# Designing a Minibinder for an Rrf2 Family Transcriptional Regulator

The target is an Rrf2 family transcriptional regulator from Pseudomonadota, a member of a family of bacterial DNA-binding proteins. The chemical problem is a mixed surface: many acidic side chains, with small nonpolar patches between them. A binder must cover those patches while giving the charges suitable partners. The binder here is an 86-residue helical minibinder.

All the structures and binding outcomes below were computed; none was measured in a laboratory.

Target sequence: MMLTTKGRYAVMAMVYLAMNKNRNTPTTIADIAEKQSIPLNYLEQIFVRLRKNDIVQSVKGPGGGYTLAKDLSEISIAEIIHAVEEPIKIVRCTNDGLAGCMPNGAKCATHDLWDELGIKIEAYLTSVTLEDFKNGKFSNA

Starting binder sequence: SEIARDERRLYRLLKKLFRIMMKAVKTKSIEEAKFVGYLATYEFFKAVRKVARKHGSLKIYRKFYKLRFKKVRKFNRALKAKKEAQ

Folding the sequences together gives this model.
């Protein structure tokens, strides 16, 4: 799993939707961009991916926008990130011996470290849902 | 094939871990069950990454990552139902 600016923005946008008092009322990406200070071009790309992964659904026409496609308890943070991040071949270059993946003790040790951390991060973010945010899990001061 | 054999092992692991997760919902506190869910998810991802790396295949990774979401959704629904019953 890769954590990039796009992934971070996707989580911010989805938490904003989850915290909306009336989740059944569509929200425009323009409103999200304004309220969360997220560049509109990122949100356009993000919501194409979220819709394709059945995390949000579009509502056409006046008063349209996006709504959540599932209950808050069914949308994990990991699922949001996975929808907008493309798995990259970099992790694969240590596996399949493509160009540049030569035997190197330092390289192997470094990749094992990042691989283990990545699994832990993925498992943690899988355990966190939009409902956790709604319930105030992360509202500590 | 070796890929098919390894994928069958991953399916069996997912089923086993899901049964453990659902038993925890029934028999443990909400927080204990969530921790079991975290551990089961960690063990499954570890196994999937190992198989995907062995065969150089992002397809294996993507397939089992998706299948895991289906099980996690069911687990989270069961946790919510238990919380609302308390």
């Amino acid at each position: 799993m890769m954590l990039t600016t796009k992934g971070r923005y996707a989580v911010m946008a989805m938490v904003y939707l989850a915290m909306n008092k009336n989740r059944n009322t569509p929200t425009t990406i323009a409103d999200i961009a304004e309220k969360q200070s997220i560049p509109l071009n990122y949100l356009e790309q993000i919501f194409v991916r979220l819709r394709k992964n059945d995390i949000v659904q579009s509502v056409k026409g006046p008063g349209g926008g996006y709504t959540l496609a599932k209950d808050l308890s069914e949308i994990s943070i990991a699922e949001i990130i996975h929808a907008v991040e493309e798995p990259i071949k970099i992790v694969r270059c240590t596996n399949d011996g493509l160009a540049g993946c030569m035997p190197n003790g330092a390289k192997c040790a470094t990749h094992d470290l990042w691989d283990e951390l990545g699994i832990k991060i993925e498992a943690y973010l899988t355990s966190v849902t939009l409902e956790d945010f709604k319930n105030g899990k992360f509202s500590n001061a | 094939s070796e890929i098919a054999r390894d994928e069958r092992r991953l399916y069996r692991l997912l089923k086993k871990l899901f049964r453990i997760m659902m038993k925890a919902v029934k028999t443990k506190s909400i927080e204990e069950a969530k921790f079991v869910g975290y551990l089961a998810t960690y063990e499954f991802f570890k196994a999937v990454r190992k198989v995907a790396r062995k065969h150089g295949s992002l397809k294996i990774y993507r397939k089992f990552y998706k299948l895991r979401f289906k099980k996690v959704r069911k687990f989270n629904r069961a946790l919510k139902a238990k919380k609302e019953a308390q």

On the target, the acids include E74, E79, D115, E122, E131 and D132. Nonpolar contacts come from A78, I119 and A123, and K70 adds a lone positive charge nearby. The starting binder meets this surface with helices 2 and 3, while helix 1 makes no steady contact. Each variant below was compared with the working design, meaning the best one so far. Its replacements were carried forward only if it was predicted to be better.

## 1. K34E/F69Y/N76D

In the starting binder, K34 on helix 2 formed a salt bridge with target D132. On helix 3, F69 packed against target A78 and E79, and the N76 side chain hydrogen-bonded to the backbone of target S73. All three were replaced together.

The complex between the target and the K34E/F69Y/N76D variant was predicted to bind less tightly than the working design, which stayed unchanged. The model settled on no reliable pose, so the new contacts cannot be read. One likely factor is that E34 brings a negative charge towards acidic D132, but the three effects cannot be separated.

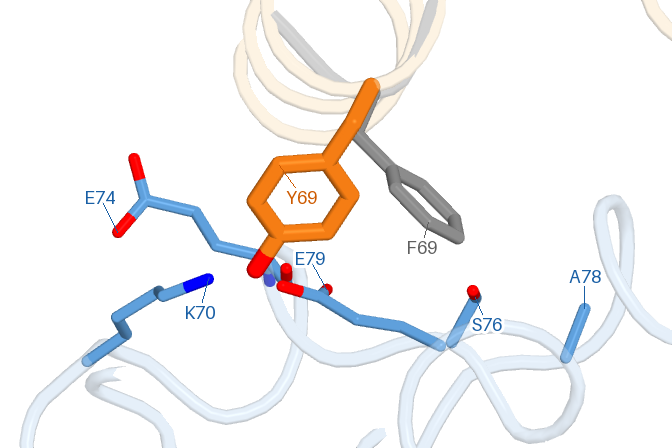
F69Y modelled on the earlier design's pose, near target residues E74, A78 and E79, with the old side chain gray, the new one orange and the target's residues blue. The close-ups each come from a single predicted structure, whose polar contacts are dashed; the discussion ignores those that don't recur across predictions.

## 2. Y61R

Y61, on binder helix 3, hydrogen-bonded to target E122. This single replacement exchanged a neutral aromatic side chain for a positively charged one.

In the Y61R variant, the bond with the target was predicted to be about as strong as in the working design, so Y61 was kept. R61 packed on target P87 and D96 and formed a salt bridge with D96. Elsewhere, binder Y42 gained a hydrogen bond to E116 but lost its packing on A123, L58 gained packing on L98, and Y65 lost its hydrogen bond to E122. The gains and losses may roughly have cancelled.

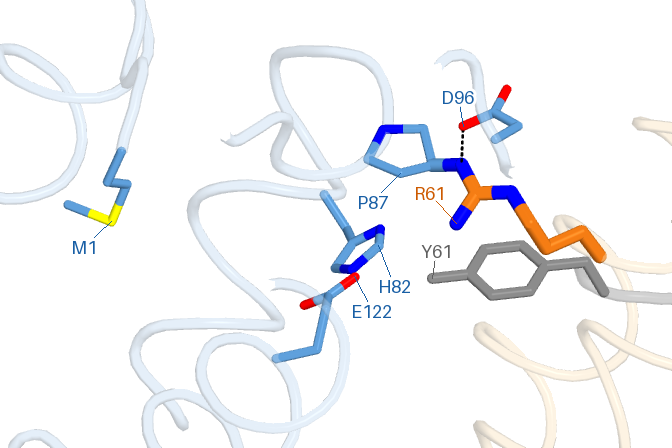
Y61R near target residues P87, D96 and E122.

## 3. Y38F/L58D

Y38, on binder helix 2, packed on target A123 and Y124. L58, on helix 3, just grazed target P87. The variant removed the hydroxyl at position 38 and introduced an acid at position 58.

In comparison to the working design, the binder carrying Y38F/L58D showed a predicted loss of affinity for the target, and neither replacement was kept. Its pose was too uncertain to yield contacts. Placing a charge beside nonpolar P87 may have been unfavorable, though the pair does not show which replacement mattered.

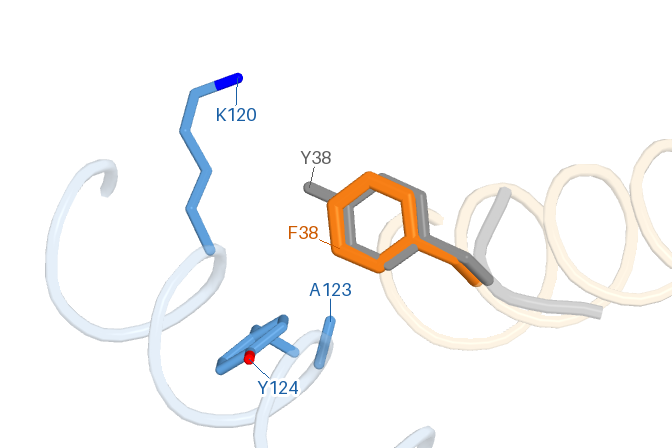
Y38F near target residues K120, A123 and Y124.

## 4. Y38W/G56Y

The working design still had Y38 against target A123 and Y124. G56, in a binder loop, had no steady contact with the target. Both positions received larger aromatic side chains.

If I had to sum up the prediction for Y38W/G56Y in a word, it'd be worse. The working design stood. Again the model gave no dependable pose. The added bulk may have been hard to accommodate, but the result cannot be assigned to either position.

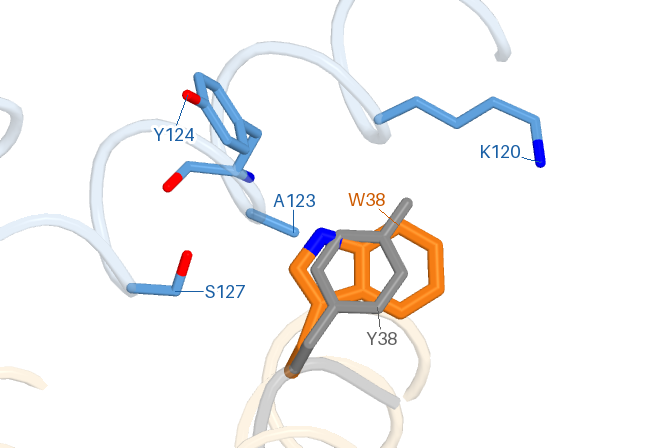
Y38W near target residues A123, Y124 and S127.

## 5. F45Y

F45, on binder helix 2, packed on target E122. The replacement kept the aromatic ring and added a hydroxyl.

F45Y was predicted to improve binding by a large margin, and Y45 joined the working design. The new side chain packed on target E122 and A123 and hydrogen-bonded to T126, while binder Y42 lost its packing on A123. The likely reason is that tyrosine kept the ring's packing while its hydroxyl gave polar T126 a partner.

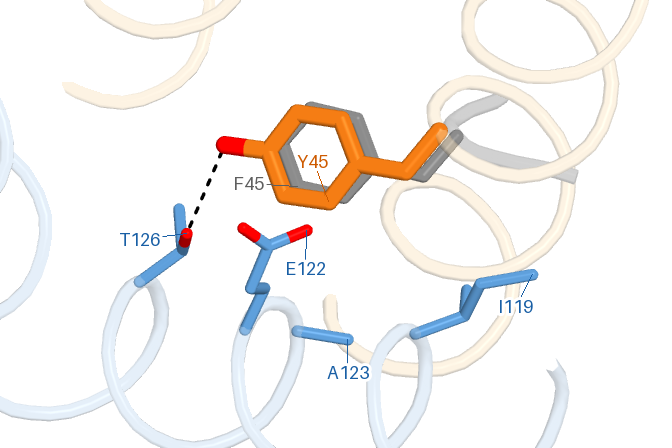
F45Y near target residues E122, A123 and T126.

## 6. R49Q

R49, on binder helix 2, formed salt bridges with target D115 and E122 and also packed on I119. Glutamine is polar but carries no charge.

The complex between the target and the R49Q variant was predicted to bind far less tightly than the working design, so R49 stayed. Q49 kept the packing on I119 but made neither salt bridge. Binder Y61 also lost its hydrogen bond to E122, while K80 gained packing on S73. The missing positive charge probably left the two target acids poorly answered.

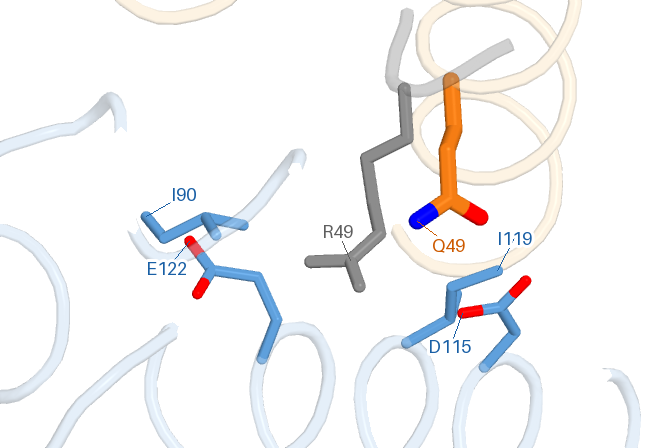
R49Q near target residues D115, I119 and E122.

## 7. R49L/R53Q/K54L

All three positions lie on binder helix 2. R49 bridged target D115 and E122 and packed on I119, R53 formed a salt bridge with D115, and K54 had no steady target contact.

In the R49L/R53Q/K54L variant, the bond with the target was predicted to be far weaker than in the working design, which did not change. L49 packed on D115 and I119, Q53 hydrogen-bonded to D115, and L54 remained without steady contact. Losing positive charge beside D115 is a plausible cause. R49Q alone had also scored far worse, but the shares of R53Q and K54L remain unknown.

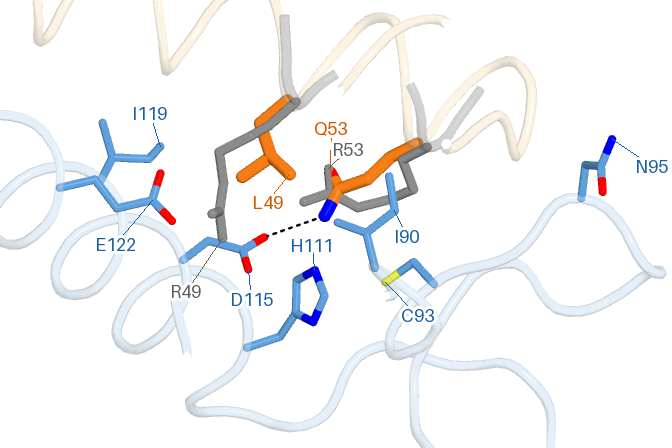
R49L and R53Q near target residues D115, I119 and E122.

## 8. G56I

G56 sat in a binder loop with no steady target contact. This variant changed that position alone, giving it a branched nonpolar side chain.

In comparison to the working design, the binder carrying G56I showed a predicted loss of affinity for the target, and G56 was retained. I56 brushed target N95 without forming a substantial contact. The contacts do not explain the loss.

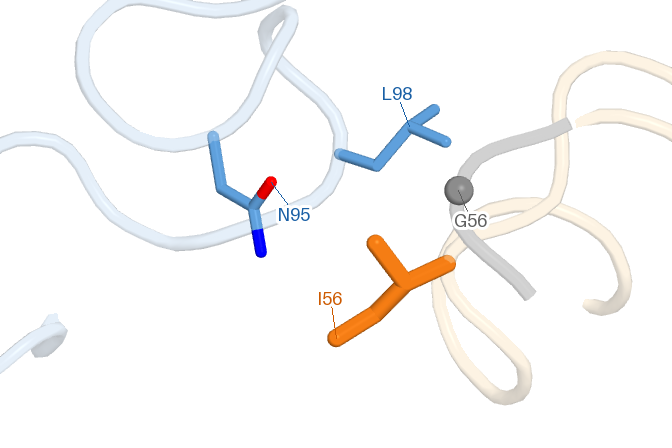
G56I near target residues N95 and L98.

## 9. Y45N/Y65H/R77Q

Y45 packed on target E122 and A123 and hydrogen-bonded to T126. On binder helix 3, Y65 packed on H82 and E122 and hydrogen-bonded to E122, while R77 packed on E74 and formed a salt bridge with it.

If I had to sum up the prediction for Y45N/Y65H/R77Q in a word, it'd be worse, and by a wide margin. None of the three was kept, and no trustworthy pose emerged. Q77 lacks the positive charge that had answered E74, which may have contributed, but three contact positions changed at once.

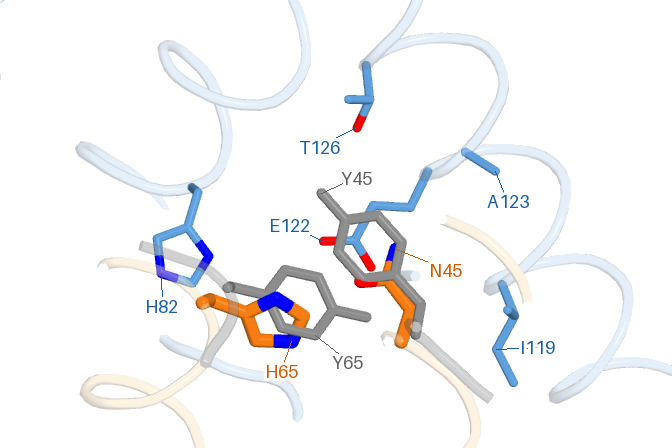
Y45N and Y65H near target residues H82, E122, A123 and T126.

## 10. V72L/R77K

Both residues lie on binder helix 3. V72 packed on target T126, and R77 both packed on E74 and formed a salt bridge with it. The replacements were conservative: one nonpolar side chain for another, and one positive side chain for another.

V72L/R77K was predicted to weaken binding greatly, so V72 and R77 stayed. L72 still packed on T126, whereas K77 had only a marginal contact with E74. The loss of that salt bridge is the clearest visible difference and a likely contributor, although V72L cannot be excluded.

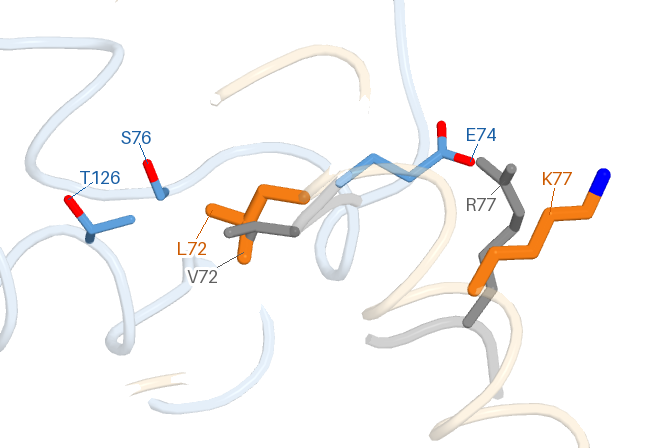
V72L and R77K near target residues E74, S76 and T126.

## 11. E7M/Y45F/N76D

E7, on binder helix 1, had no steady target contact. Y45 packed on target E122 and A123 and hydrogen-bonded to T126, and the N76 side chain hydrogen-bonded to the backbone of S73.

The complex between the target and the E7M/Y45F/N76D variant was predicted to bind far less tightly than the working design, which was left as it was. The pose was not reliable enough to describe new contacts. Phenylalanine has no hydroxyl with which to keep the T126 hydrogen bond, a possible part of the loss in this three-way change.

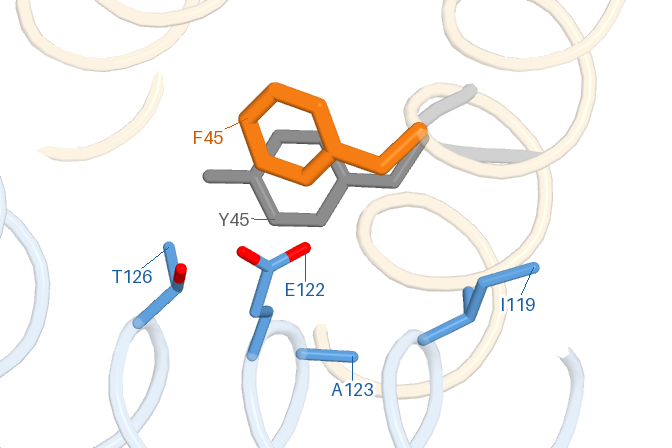
Y45F modelled on the earlier design's pose, near target residues E122, A123 and T126.

## 12. Y45F/Y61L

Y45 had the same contacts with target E122, A123 and T126. Y61 now packed on target H82 and P87 and hydrogen-bonded to E122. Both replacements removed a tyrosine hydroxyl, and Y61L removed the ring too.

In the Y45F/Y61L variant, the bond with the target was predicted to be weaker than in the working design, so both tyrosines stayed. F45 kept its packing on E122 and A123 but lost the hydrogen bond to T126. L61 made no steady contact. The loss of polar partners probably contributed, without showing which position weighed more.

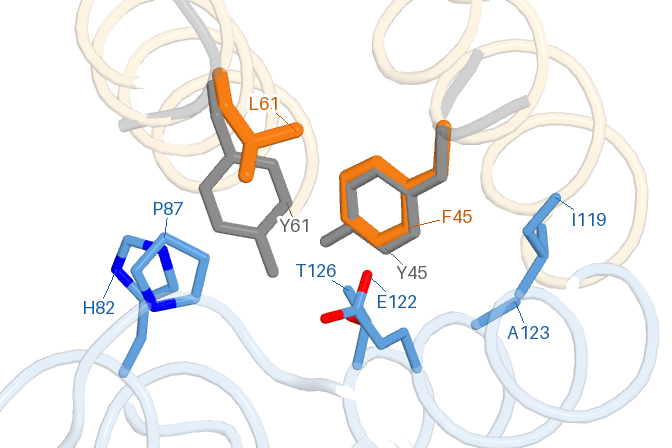
Y45F and Y61L near target residues H82, P87, E122 and T126.

## 13. K15R/Y61R

K15, on binder helix 1, had no steady target contact. Y61 packed on target H82 and P87 and hydrogen-bonded to E122. Y61R returned here alongside K15R, in a binder that now carried Y45.

In comparison to the working design, the binder carrying K15R/Y61R showed a predicted gain in affinity for the target, and both replacements were carried forward. R15 still had no steady contact. The R61 side chain hydrogen-bonded to the backbone of D96 and formed a salt bridge with E122. That opposite-charge pairing may have helped, but Y61R alone had earlier been about neutral, and K15R was not tested separately.

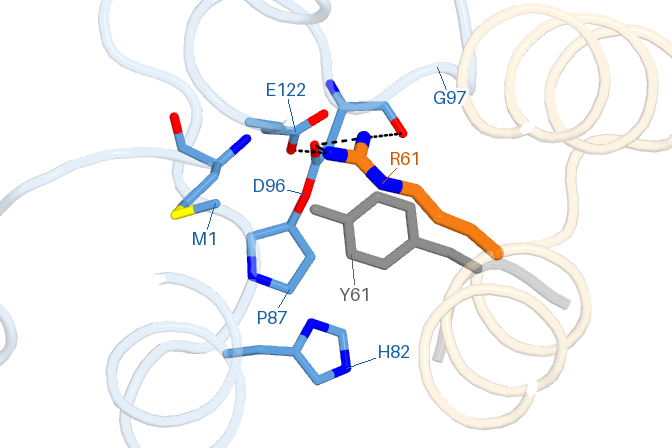
Y61R near target residues H82, P87, D96 and E122.

## 14. R53F/R61L/R73M

R53 formed a salt bridge with target D115. R61 bridged E122 and hydrogen-bonded to the backbone of D96. R73, on binder helix 3, packed on K70 and E74 and bridged E79, despite its like charge close to K70.

If I had to sum up the prediction for R53F/R61L/R73M in a word, it'd be worse, by a large margin. The three arginines remained. F53 packed on L98, A99 and K107, L61 grazed L98, and M73 packed on E74. Binder A52 gained packing on L98, but R49 lost its salt bridge with E122. Removing three positive charges from an acidic site likely cost more than the new nonpolar contacts returned.

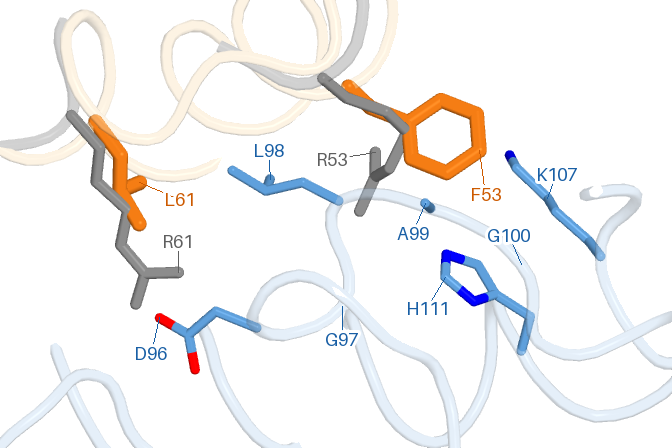
R53F and R61L near target residues D96, L98, A99 and K107.

## 15. Y38E/R77W

Y38 packed on target A123 and Y124, and R77 formed a salt bridge with E74. The variant put an acid at the first position and a large, neutral aromatic side chain at the second.

Y38E/R77W was predicted to weaken binding greatly, and neither replacement was kept. E38 packed on Y124 and S127, and W77 packed on D71 and E74. Binder K34 gained a salt bridge with D132, while R73 lost its packing on K70. Tryptophan cannot replace arginine's charge opposite E74, a probable contributor, though Y38E changed at the same time.

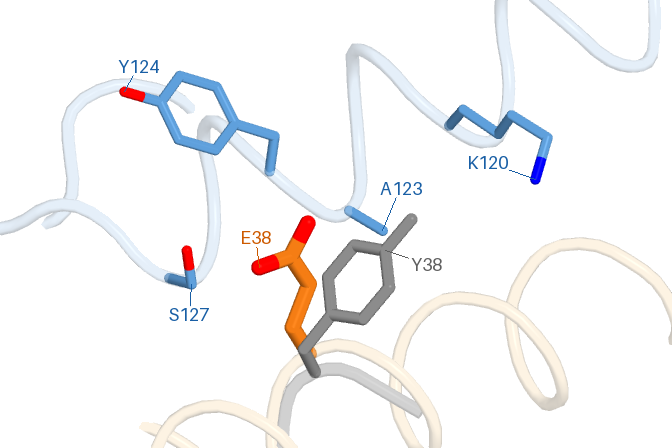
Y38E near target residues A123, Y124 and S127.

## 16. E7K/L14Q/F35E

E7 and L14 lie on binder helix 1 and F35 on helix 2. None had a steady target contact. The variant reversed one charge and replaced two nonpolar side chains with polar or charged ones.

The complex between the target and the E7K/L14Q/F35E variant was predicted to bind more tightly than the working design, and all three replacements were carried forward. K7, Q14 and E35 also lacked steady target contacts. The contacts therefore do not explain the gain, nor can it be divided among the three.

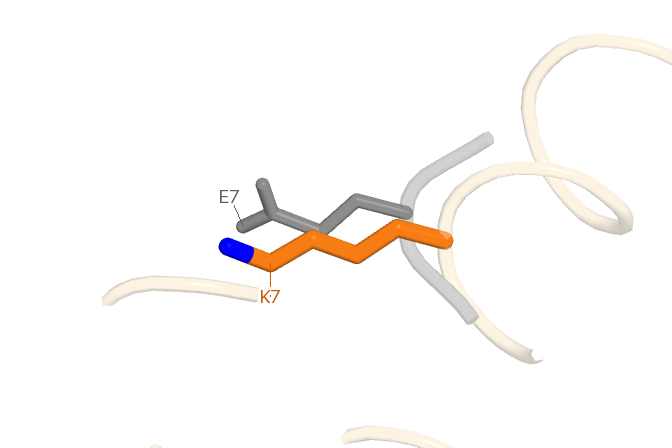
E7K, with no target residue close enough to be drawn.

## 17. Q14R/Y45F/R61L

Q14 had no steady target contact. Y45 packed on target E122 and A123 and hydrogen-bonded to T126. In the updated working design, R61 only skimmed target M1 and N95.

In the Q14R/Y45F/R61L variant, the bond with the target was predicted to be weaker than in the working design, which remained in place. R14 made no steady contact, F45 kept its packing but not the T126 hydrogen bond, and L61 packed on I90. The lost hydrogen bond is a plausible cost, apparently not repaid by the new nonpolar contact.

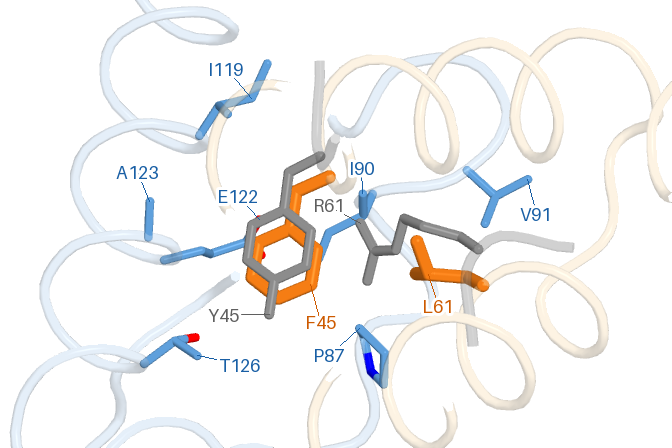
Y45F and R61L near target residues I90, E122, A123 and T126.

## 18. T41K/Y42F/G56L

On binder helix 2, T41 packed on target A123 and T126, and Y42 packed on I119 and K120. G56, in the loop, lightly touched L98.

In comparison to the working design, the binder carrying T41K/Y42F/G56L showed a large predicted loss of affinity for the target, and all three original residues stayed. No pose was firm enough to interpret. K41 would bring a charge towards nonpolar A123, one possible problem, but the combined change leaves the cause open.

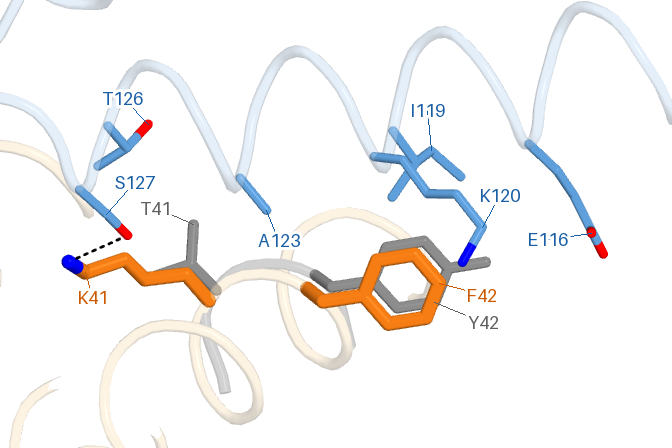
T41K and Y42F near target residues I119, K120, A123 and T126.

## 19. R53K

R53, on binder helix 2, formed a salt bridge with target D115. This single replacement kept the positive charge but changed the side chain that carried it.

If I had to sum up the prediction for R53K in a word, it'd be neutral. The working design kept R53. K53 also formed a salt bridge with D115, so either positive side chain appears able to serve here.

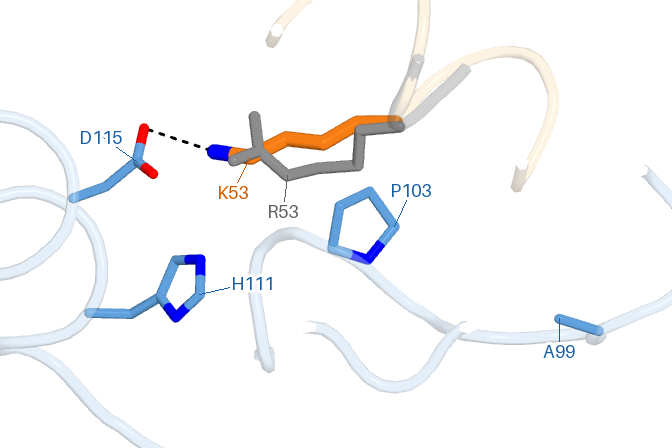
R53K near target residues D115 and H111.

## The final design

The best design overall was the E7K/L14Q/F35E variant, which also carried F45Y, K15R and Y61R from earlier steps. It was predicted to bind far better than the starting design.

Final binder sequence: SEIARDKRRLYRLQRKLFRIMMKAVKTKSIEEAKEVGYLATYEFYKAVRKVARKHGSLKIRRKFYKLRFKKVRKFNRALKAKKEAQ

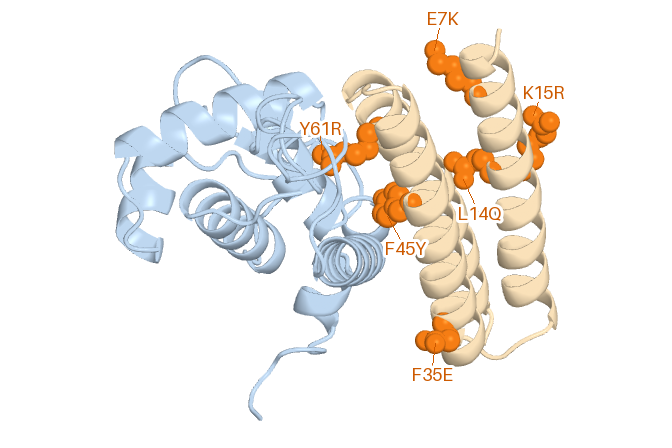
The whole final complex, with the target pale blue, the binder pale orange and the side chains that differ from the start shown as orange spheres.

## What this target wants from a binder

The predictions favor positive side chains facing the target's acids. R49, opposite D115 and E122, has the clearest support, because R49Q alone was far worse. At position 53, arginine and lysine were about equal beside D115. R77, opposite E74, is favored more tentatively: glutamine, lysine and tryptophan all appeared in losing variants, but always with other changes.

Position 45 favors tyrosine, which packs on E122 and A123 and hydrogen-bonds to T126. F45Y alone gave a large predicted gain, and every variant that reversed it fared worse, though always in company. Y38 covers A123 and Y124, and its phenylalanine, tryptophan and glutamate variants all lost, again in combinations. T41, Y42, Y65, F69, V72 and N76 also make contacts worth preserving, but none was tested alone.

Position 61 depends on context. Arginine was neutral alone and part of a later gain, while leucine appeared only in losing combinations. Away from the interface, the polar and charged replacements at positions 7, 14 and 35 helped as a group, for reasons the contacts do not show.

The predictions advise against removing the charge at R49 and against filling G56: isoleucine lost on its own, and tyrosine and leucine lost in combinations. They also urge caution about placing acids near the target's own acids or trading several arginines for nonpolar side chains.